# Nanobody design against a lysozyme inhibitor LprI domain

The target is a lysozyme inhibitor LprI N-terminal domain-containing protein from Burkholderiaceae.

Target sequence: MNEPRNHRVGRCLRLALIAAIAFGSVPAQAASFDCNRARLPDEKAICASRQLSELDVEMSVRFQMMMGLVAMGTRGDMGEEQQAWLSARKKCAANQTCLLAAYRQRIQTLKNEYAQLASRGPF

Starting nanobody, numbered sequentially along the chain: EVQLVESGGGLVQPGGSLRLSCAASGRAFFLYSMAWFRQAPGQEREFVAGISGSGYITLYADSVRGRFTNSRDNSKNTLYLQMNSLRAEDTAVYYCAAIRRARLSKRFKESNYDYWGQGTLVTVSS

The predicted pose of the binder on its target:
């Protein structure tokens, strides 16, 4: 009788191997913030949507790159604008249409500012 | 440096509307925070409305809040002031002004603004 040790170890190793394979899959964290600590309705909605999470990462990268290119006074203004934008995003709550529009509009603004900076040469 | 030219002033009845424009020329309009100031006869120039470099933050004097809307279109290098529900006390020369983008606290003070338009007259008469 292939009693409990070899059979149970074999089944446990297969289940553990299957669980380790499934557990070894790295879930992509697409958002720029820690989705494990998302508590607000807008944050949860962003983390649950691949599209919104990808837009959030794009927006965050574009913002941070601009912050590195501009003088301290402009960084102050842009920081205040970003905080105000985040507060407006919060008012969308989990509304997908509101969140999509907010991100697309913000990203377009950042793209336009970069294009103006790059086209006019050194500042 | 930037050059600023206001337009859209005129005569309007109380309760009417006007839209002012401020056309900017020169380098990199988006690097400037913008404001509207006004000066009535015999009065000091006063702050009316301010707007951040990207246009996302707007500020208003208490006397115009809810009636005036400040906006900008950086692709057209233009600042706008939509004035609704105009009153006799809104009669003034309106100036647009620019400062290099700066923290909010620096945007209320007339003396911080380096570039000014020539002004456009708004008359609200009954």

All structures and binding outcomes here are computer predictions, not measurements.

## Design 1: I57→W and R103→P

Together, I57→W in CDR2 and R103→P in CDR3 are predicted to impair binding severely. In the parent, here the starting nanobody, I57 rests against target E80, E81 and A84, while R103 lies against target G76. The mutant has no reliable docked structure. Tryptophan may be too bulky, or proline may distort the loop, but the two effects cannot be separated. The parent is kept.

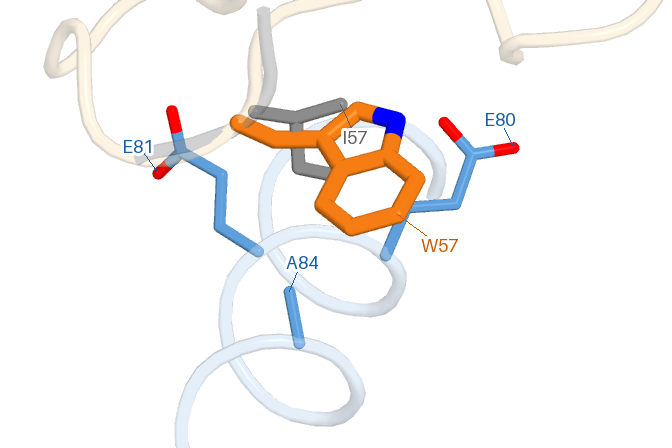
The I57→W site near target E80, E81 and A84, with the old side chain in gray, the new one in orange and target residues in blue. Dashes in these pictures mark polar contacts in a single prediction; the description keeps to bonds found in a majority of the models.

## Design 2: S54→Q and R103→L

Predicted binding is essentially unchanged by S54→Q in CDR2 with R103→L in CDR3. S54 hydrogen-bonds to target E81 through both backbone and side chain. The longer glutamine keeps the backbone bond and reaches out to hydrogen-bond with target R106 and E113. L103 gives up the contact with target G76 and only grazes E80. Gains and losses may cancel, and neither mutation is retained.

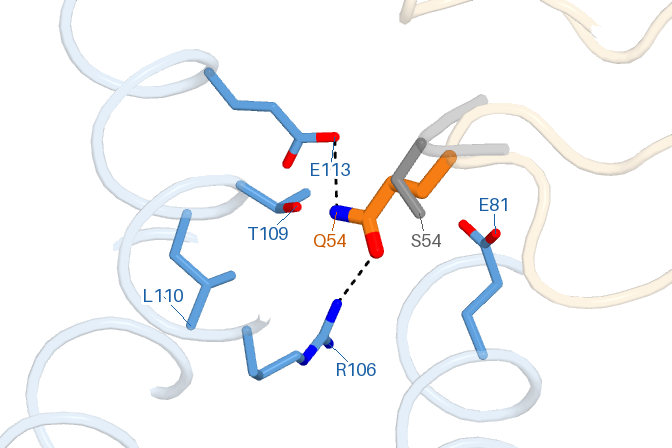
S54→Q, shown with target E81, R106 and E113.

## Design 3: S52→L and L104→G

Combining S52→L in CDR2 with L104→G in CDR3 makes little difference to predicted binding. Leucine cannot make the serine's hydrogen bond to target E81, but it leans on D77 and E81. G104 loses the backbone hydrogen bond that L104 makes to target E80. New contacts elsewhere, including binder F30 against target M66, may compensate. The parent stays.

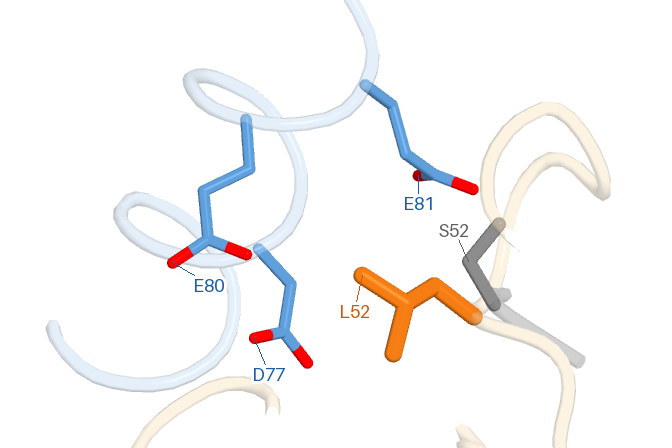
S52→L beside target D77, E80 and E81.

## Design 4: A102→N

The CDR3 mutation A102→N leaves predicted binding about level. Both alanine and asparagine only brush target G73 and D77, so the added amide finds no steady partner. Nearby, backbone hydrogen bonding to target E81 shifts from binder G53 to G55 without evident benefit. Alanine is kept.

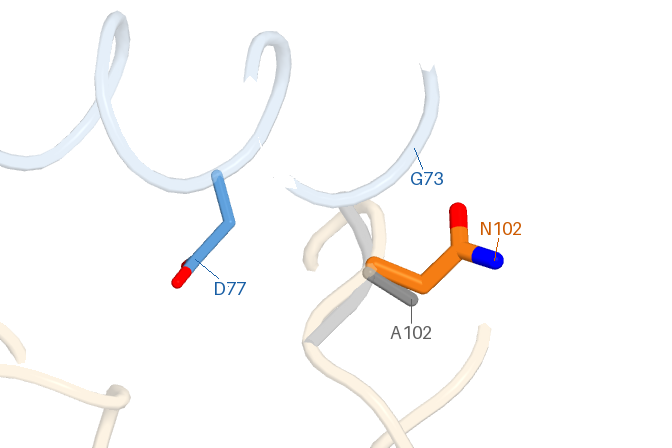
A102→N with target G73 and D77.

## Design 5: L31→M

With L31→M in CDR1, binding is predicted to stay much the same. Leucine has no persistent contact with the target, and methionine makes only glancing ones with T74 and R120. Exchanging hydrophobic side chains probably matters little this far toward the edge of the interface. The parent is unchanged.

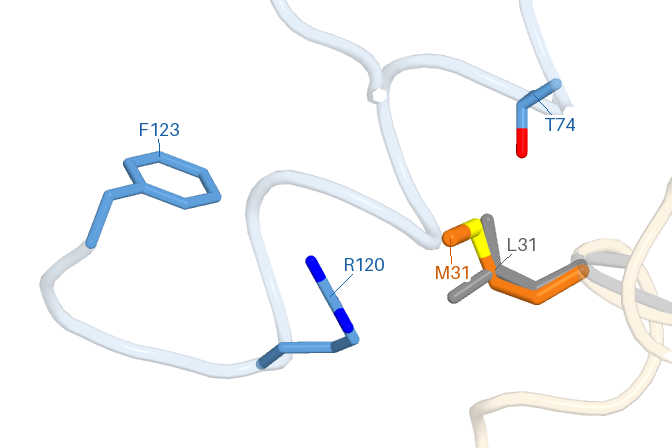
L31→M near target T74, R120 and F123.

## Design 6: R101→I

R101→I, in CDR3, is predicted to impair binding. The arginine forms salt bridges with target D77, E81 and E113, lies along T74 and D77, and shares a backbone hydrogen bond with T74. The isoleucine mutant cannot be placed on the target with confidence. A purely hydrophobic side chain may be a poor match for these polar surroundings, though this does not show that the charge is essential. The mutation is dropped.

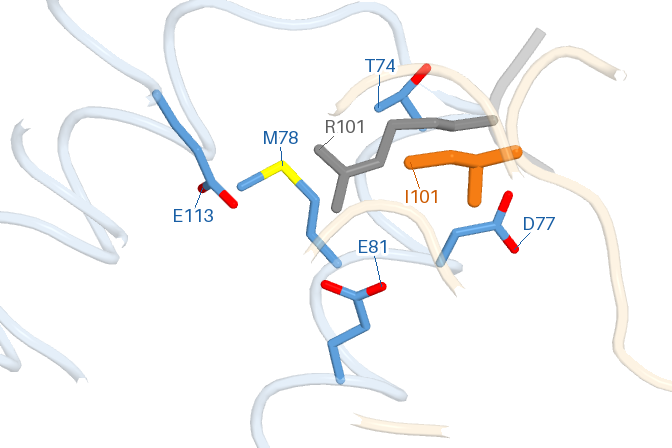
R101→I among target T74, D77, E81 and E113.

## Design 7: F30→Y

F30→Y in CDR1 has no appreciable effect on predicted binding. The phenylalanine ring sits against target E113, Q116 and L117. Tyrosine keeps Q116 and L117 but exchanges E113 for R120, suggesting that in this parent the ring can shift to accommodate a hydroxyl. F30 remains.

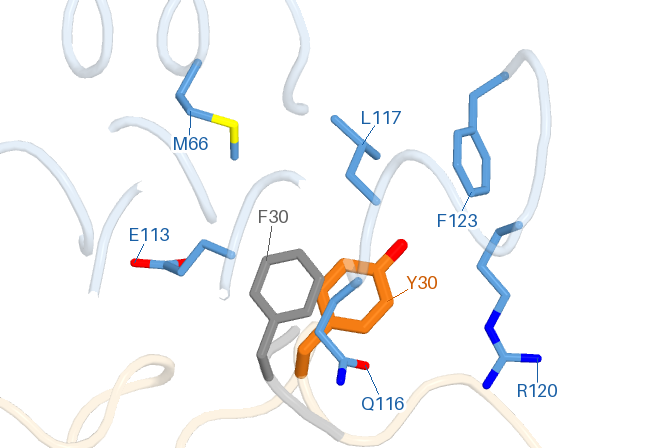
F30→Y with target E113, Q116, L117 and R120.

## Design 8: A28→W

Introducing A28→W in CDR1 is predicted neither to improve nor to impair binding. Alanine scarcely reaches target R120, whereas tryptophan lies against it. Aromatic rings often pair well with arginine, but this contact may be too exposed to add much. The parent is kept.

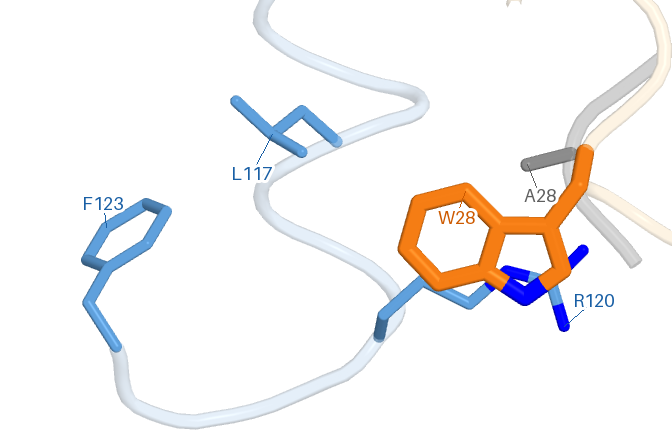
A28→W near target L117, R120 and F123.

## Design 9: G53→S

The CDR2 mutation G53→S is predicted to impair binding greatly. The glycine backbone hydrogen-bonds to target D77 and E81, and with serine no dependable complex emerges. So close an approach may leave no room for a side chain, or the loop may need a backbone shape that favors glycine. G53 stays.

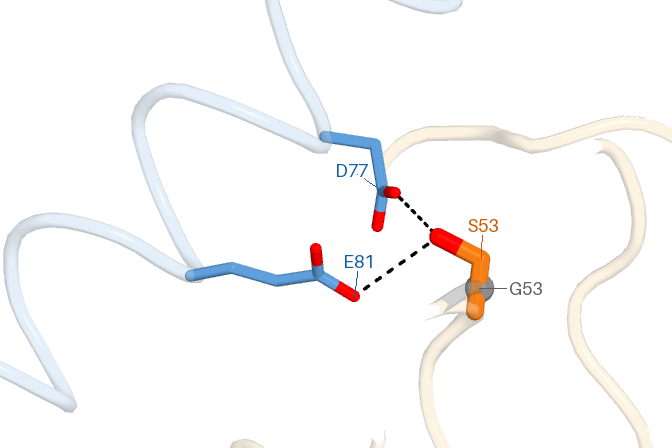
G53→S beside target D77 and E81.

## Design 10: Y56→F

Predicted binding holds steady with Y56→F in CDR2. Tyrosine contacts target E81, A84 and W85, and phenylalanine keeps the contacts with A84 and W85. The ring therefore seems to matter more than the hydroxyl in this parent. The mutation is not carried forward.

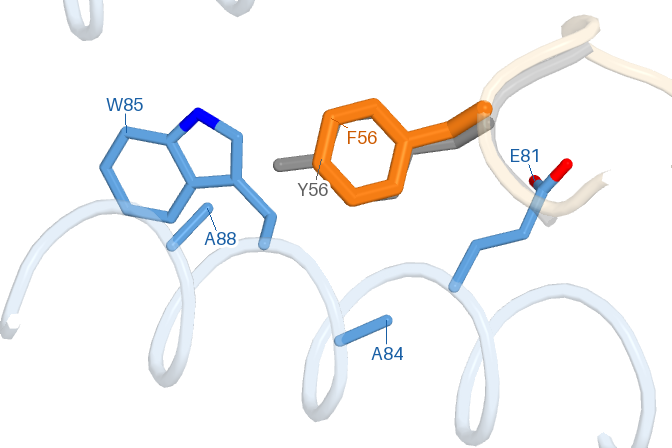
Y56→F with target E81, A84 and W85.

## Design 11: R101→T and L104→K

The CDR3 pair R101→T and L104→K is predicted to improve binding. Threonine gives up the arginine's salt bridges and its backbone bond to target T74, and instead nestles against G73 and T74. K104 keeps the backbone hydrogen bond to target E80. Elsewhere, binder F30 gains contact with target M66, R27 meets target R120, and S54 hydrogen-bonds to target E113, while Y56 and I57 leave target A84.

The salt bridges of R101 are thus dispensable in this combination. Threonine is branched like the isoleucine of design 6, but its smaller size and hydroxyl may suit the site better. Lysine may also help by placing positive charge near an acidic surface. Neither mutation is tested alone, so the credit belongs to the pair, and this design becomes the parent.

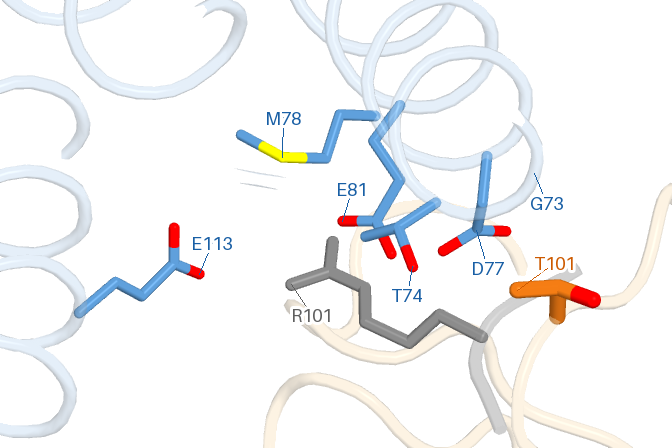
R101→T with target G73, T74, D77, E81 and E113.

## Design 12: F30→Y

Made in the new parent, F30→Y is predicted to impair binding sharply. F30 now touches target M66 as well as E113, Q116 and L117, and the tyrosine mutant has no trustworthy docked structure. The same mutation is neutral in design 7. One plausible reading is that the ring now sits more snugly, with no room for a hydroxyl: tolerance in one parent need not transfer to another. F30 is kept.

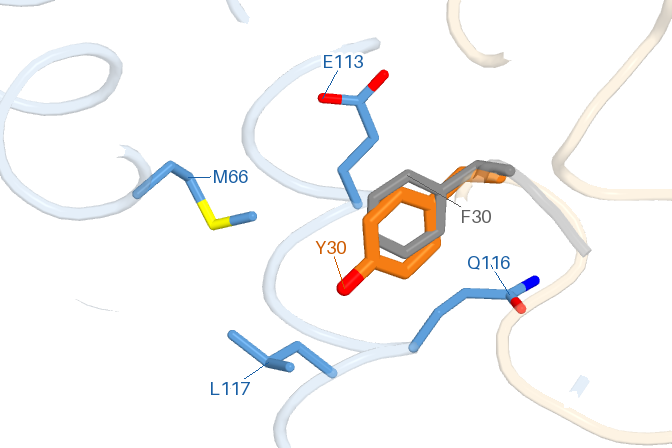
F30→Y among target M66, E113, Q116 and L117.

## Design 13: G55→E

G55→E in CDR2 is predicted to impair binding. Glycine makes only slight contact with target E81, while the glutamate's backbone hydrogen-bonds to it. Binder R27 also gains a hydrogen bond to target S119, and R107 a salt bridge with target E80. These gains do not explain the decline, which may reflect lost glycine flexibility or a negative charge near E81. The parent stands.

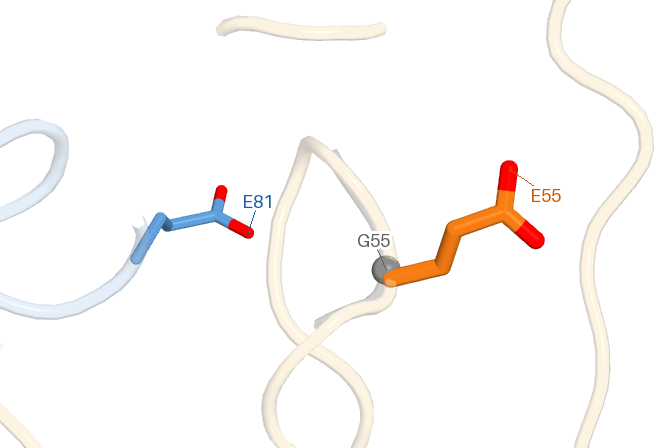
G55→E beside target E81.

## Design 14: R27→H and G55→N

Pairing R27→H in CDR1 with G55→N in CDR2 is also predicted to impair binding. R27 lies against target R120 and hydrogen-bonds to its backbone, whereas the shorter histidine merely skims target G121, P122 and F123. N55, like glycine, hardly contacts target E81, and binder I57 loses its contact with that residue. Either mutation could be responsible, although two declines with different replacements for G55 hint that the loop prefers glycine. Both mutations are discarded.

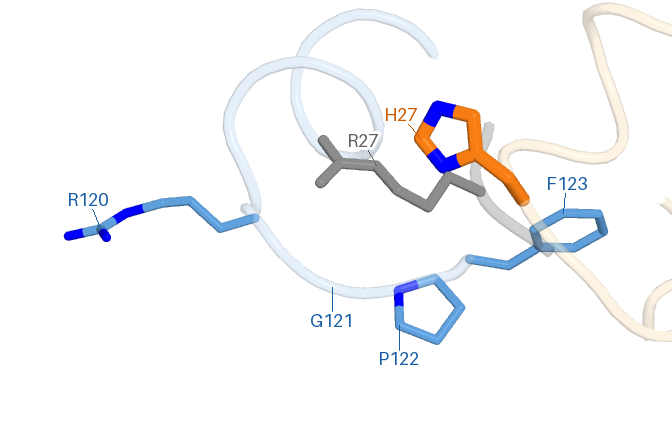
R27→H near target R120, G121, P122 and F123.

## Design 15: Y113→M

Y113→M, late in the binder's CDR3, is predicted to improve binding. Neither tyrosine nor methionine makes a lasting contact with the target, so the effect is presumably indirect. Binder A102 gains a backbone hydrogen bond to target D77 and R107 a salt bridge with target E80, while T101 loses contact with target T74. Methionine may let CDR3 settle differently against the acidic surface. This design becomes the parent.

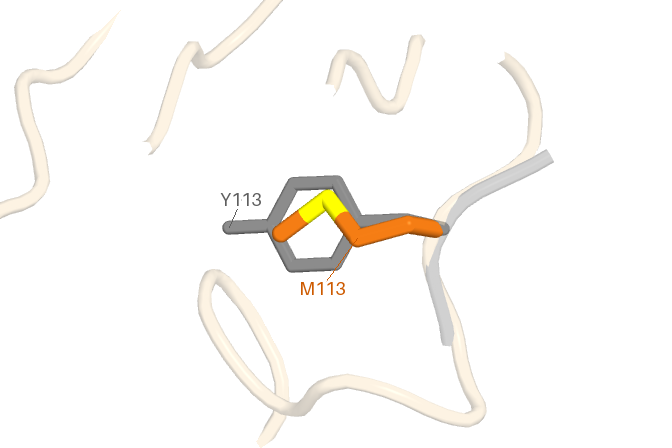
Y113→M in the binder, with no target residue close enough to be drawn.

## Design 16: S54→E

In CDR2, S54→E is predicted to improve binding. Serine's side chain hydrogen-bonds to target E81 and E113. Glutamate loses those bonds but keeps the backbone bond to E81 and forms a salt bridge with target R106. It also lies against E81 and E113, so the attraction to R106 apparently outweighs repulsion from these like charges.

Glutamine reaches R106 in design 2 without a net gain. That suggests the charge matters, although design 2 has a different parent and a second mutation. S54→E is carried forward.

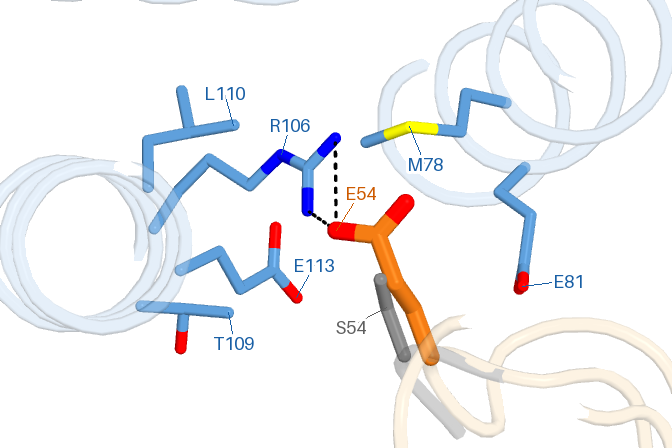
S54→E with target E81, R106 and E113.

## Design 17: Y56→H and K104→N

Y56→H in CDR2 together with K104→N in CDR3 is predicted to impair binding. Y56 lies against target E81, W85 and R106. Histidine keeps the backbone hydrogen bond to E81, but its smaller ring retains only W85. K104 now just grazes target E80, and asparagine similarly grazes D77 and E80. Reduced ring contact or the loss of positive charge could each account for the decline. The parent is retained.

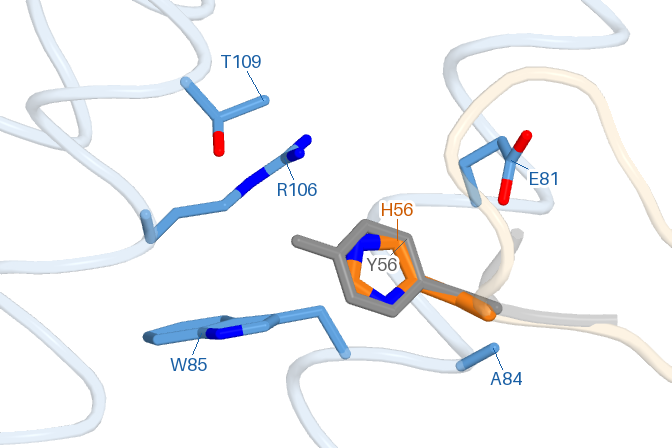
Y56→H with target E81, W85 and R106.

## The final design

Design 16 is the best overall, carrying S54→E, R101→T, L104→K and Y113→M. It is predicted to bind far better than the starting nanobody, and its interface is modelled with confidence.

Final sequence: EVQLVESGGGLVQPGGSLRLSCAASGRAFFLYSMAWFRQAPGQEREFVAGISGEGYITLYADSVRGRFTNSRDNSKNTLYLQMNSLRAEDTAVYYCAAIRTARKSKRFKESNMDYWGQGTLVTVSS

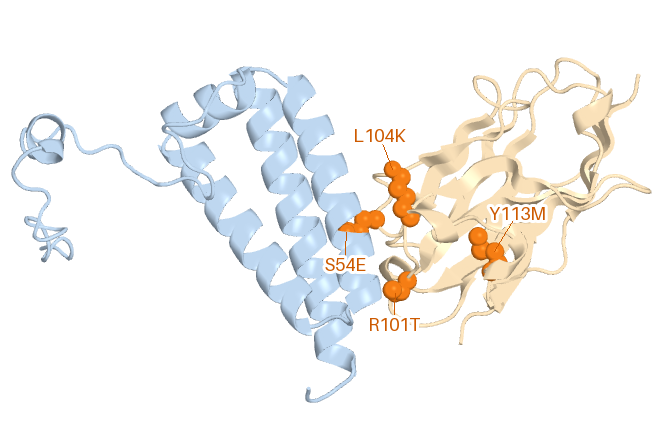
The final complex, with the target in pale blue, the binder in pale orange and the side chains that differ from the start as orange spheres.

## What this target wants from a binder

The predictions favor a binder that surrounds E81 on the target's helical face with hydrogen bonds, supplied by the S52 side chain and the backbone of CDR2 residues 53 to 56. Glycine is preferred at binder position 53 and probably at 55. Position 54 benefits from a glutamate that reaches target R106, position 56 suits a six-membered aromatic ring against target W85, and I57 covers target E80 and E81.

In CDR1, phenylalanine at position 30 fits against target M66, E113, Q116 and L117. In CDR3, T101 rests on target G73 and T74, while the A102 backbone bonds to D77 and R107 forms salt bridges with D77 and E80. T101 is favored together with K104, and methionine at binder position 113 appears to help from outside the interface.

The predictions argue against serine at 53, glutamate at 55, isoleucine at 101, and tyrosine at 30 once T101 and K104 are present. W57 with P103, H27 with N55, and H56 with N104 are disfavored as pairs. The replacements tried at peripheral positions 28 and 31 offer no predicted gain, so added contact alone is a poor guide on this surface.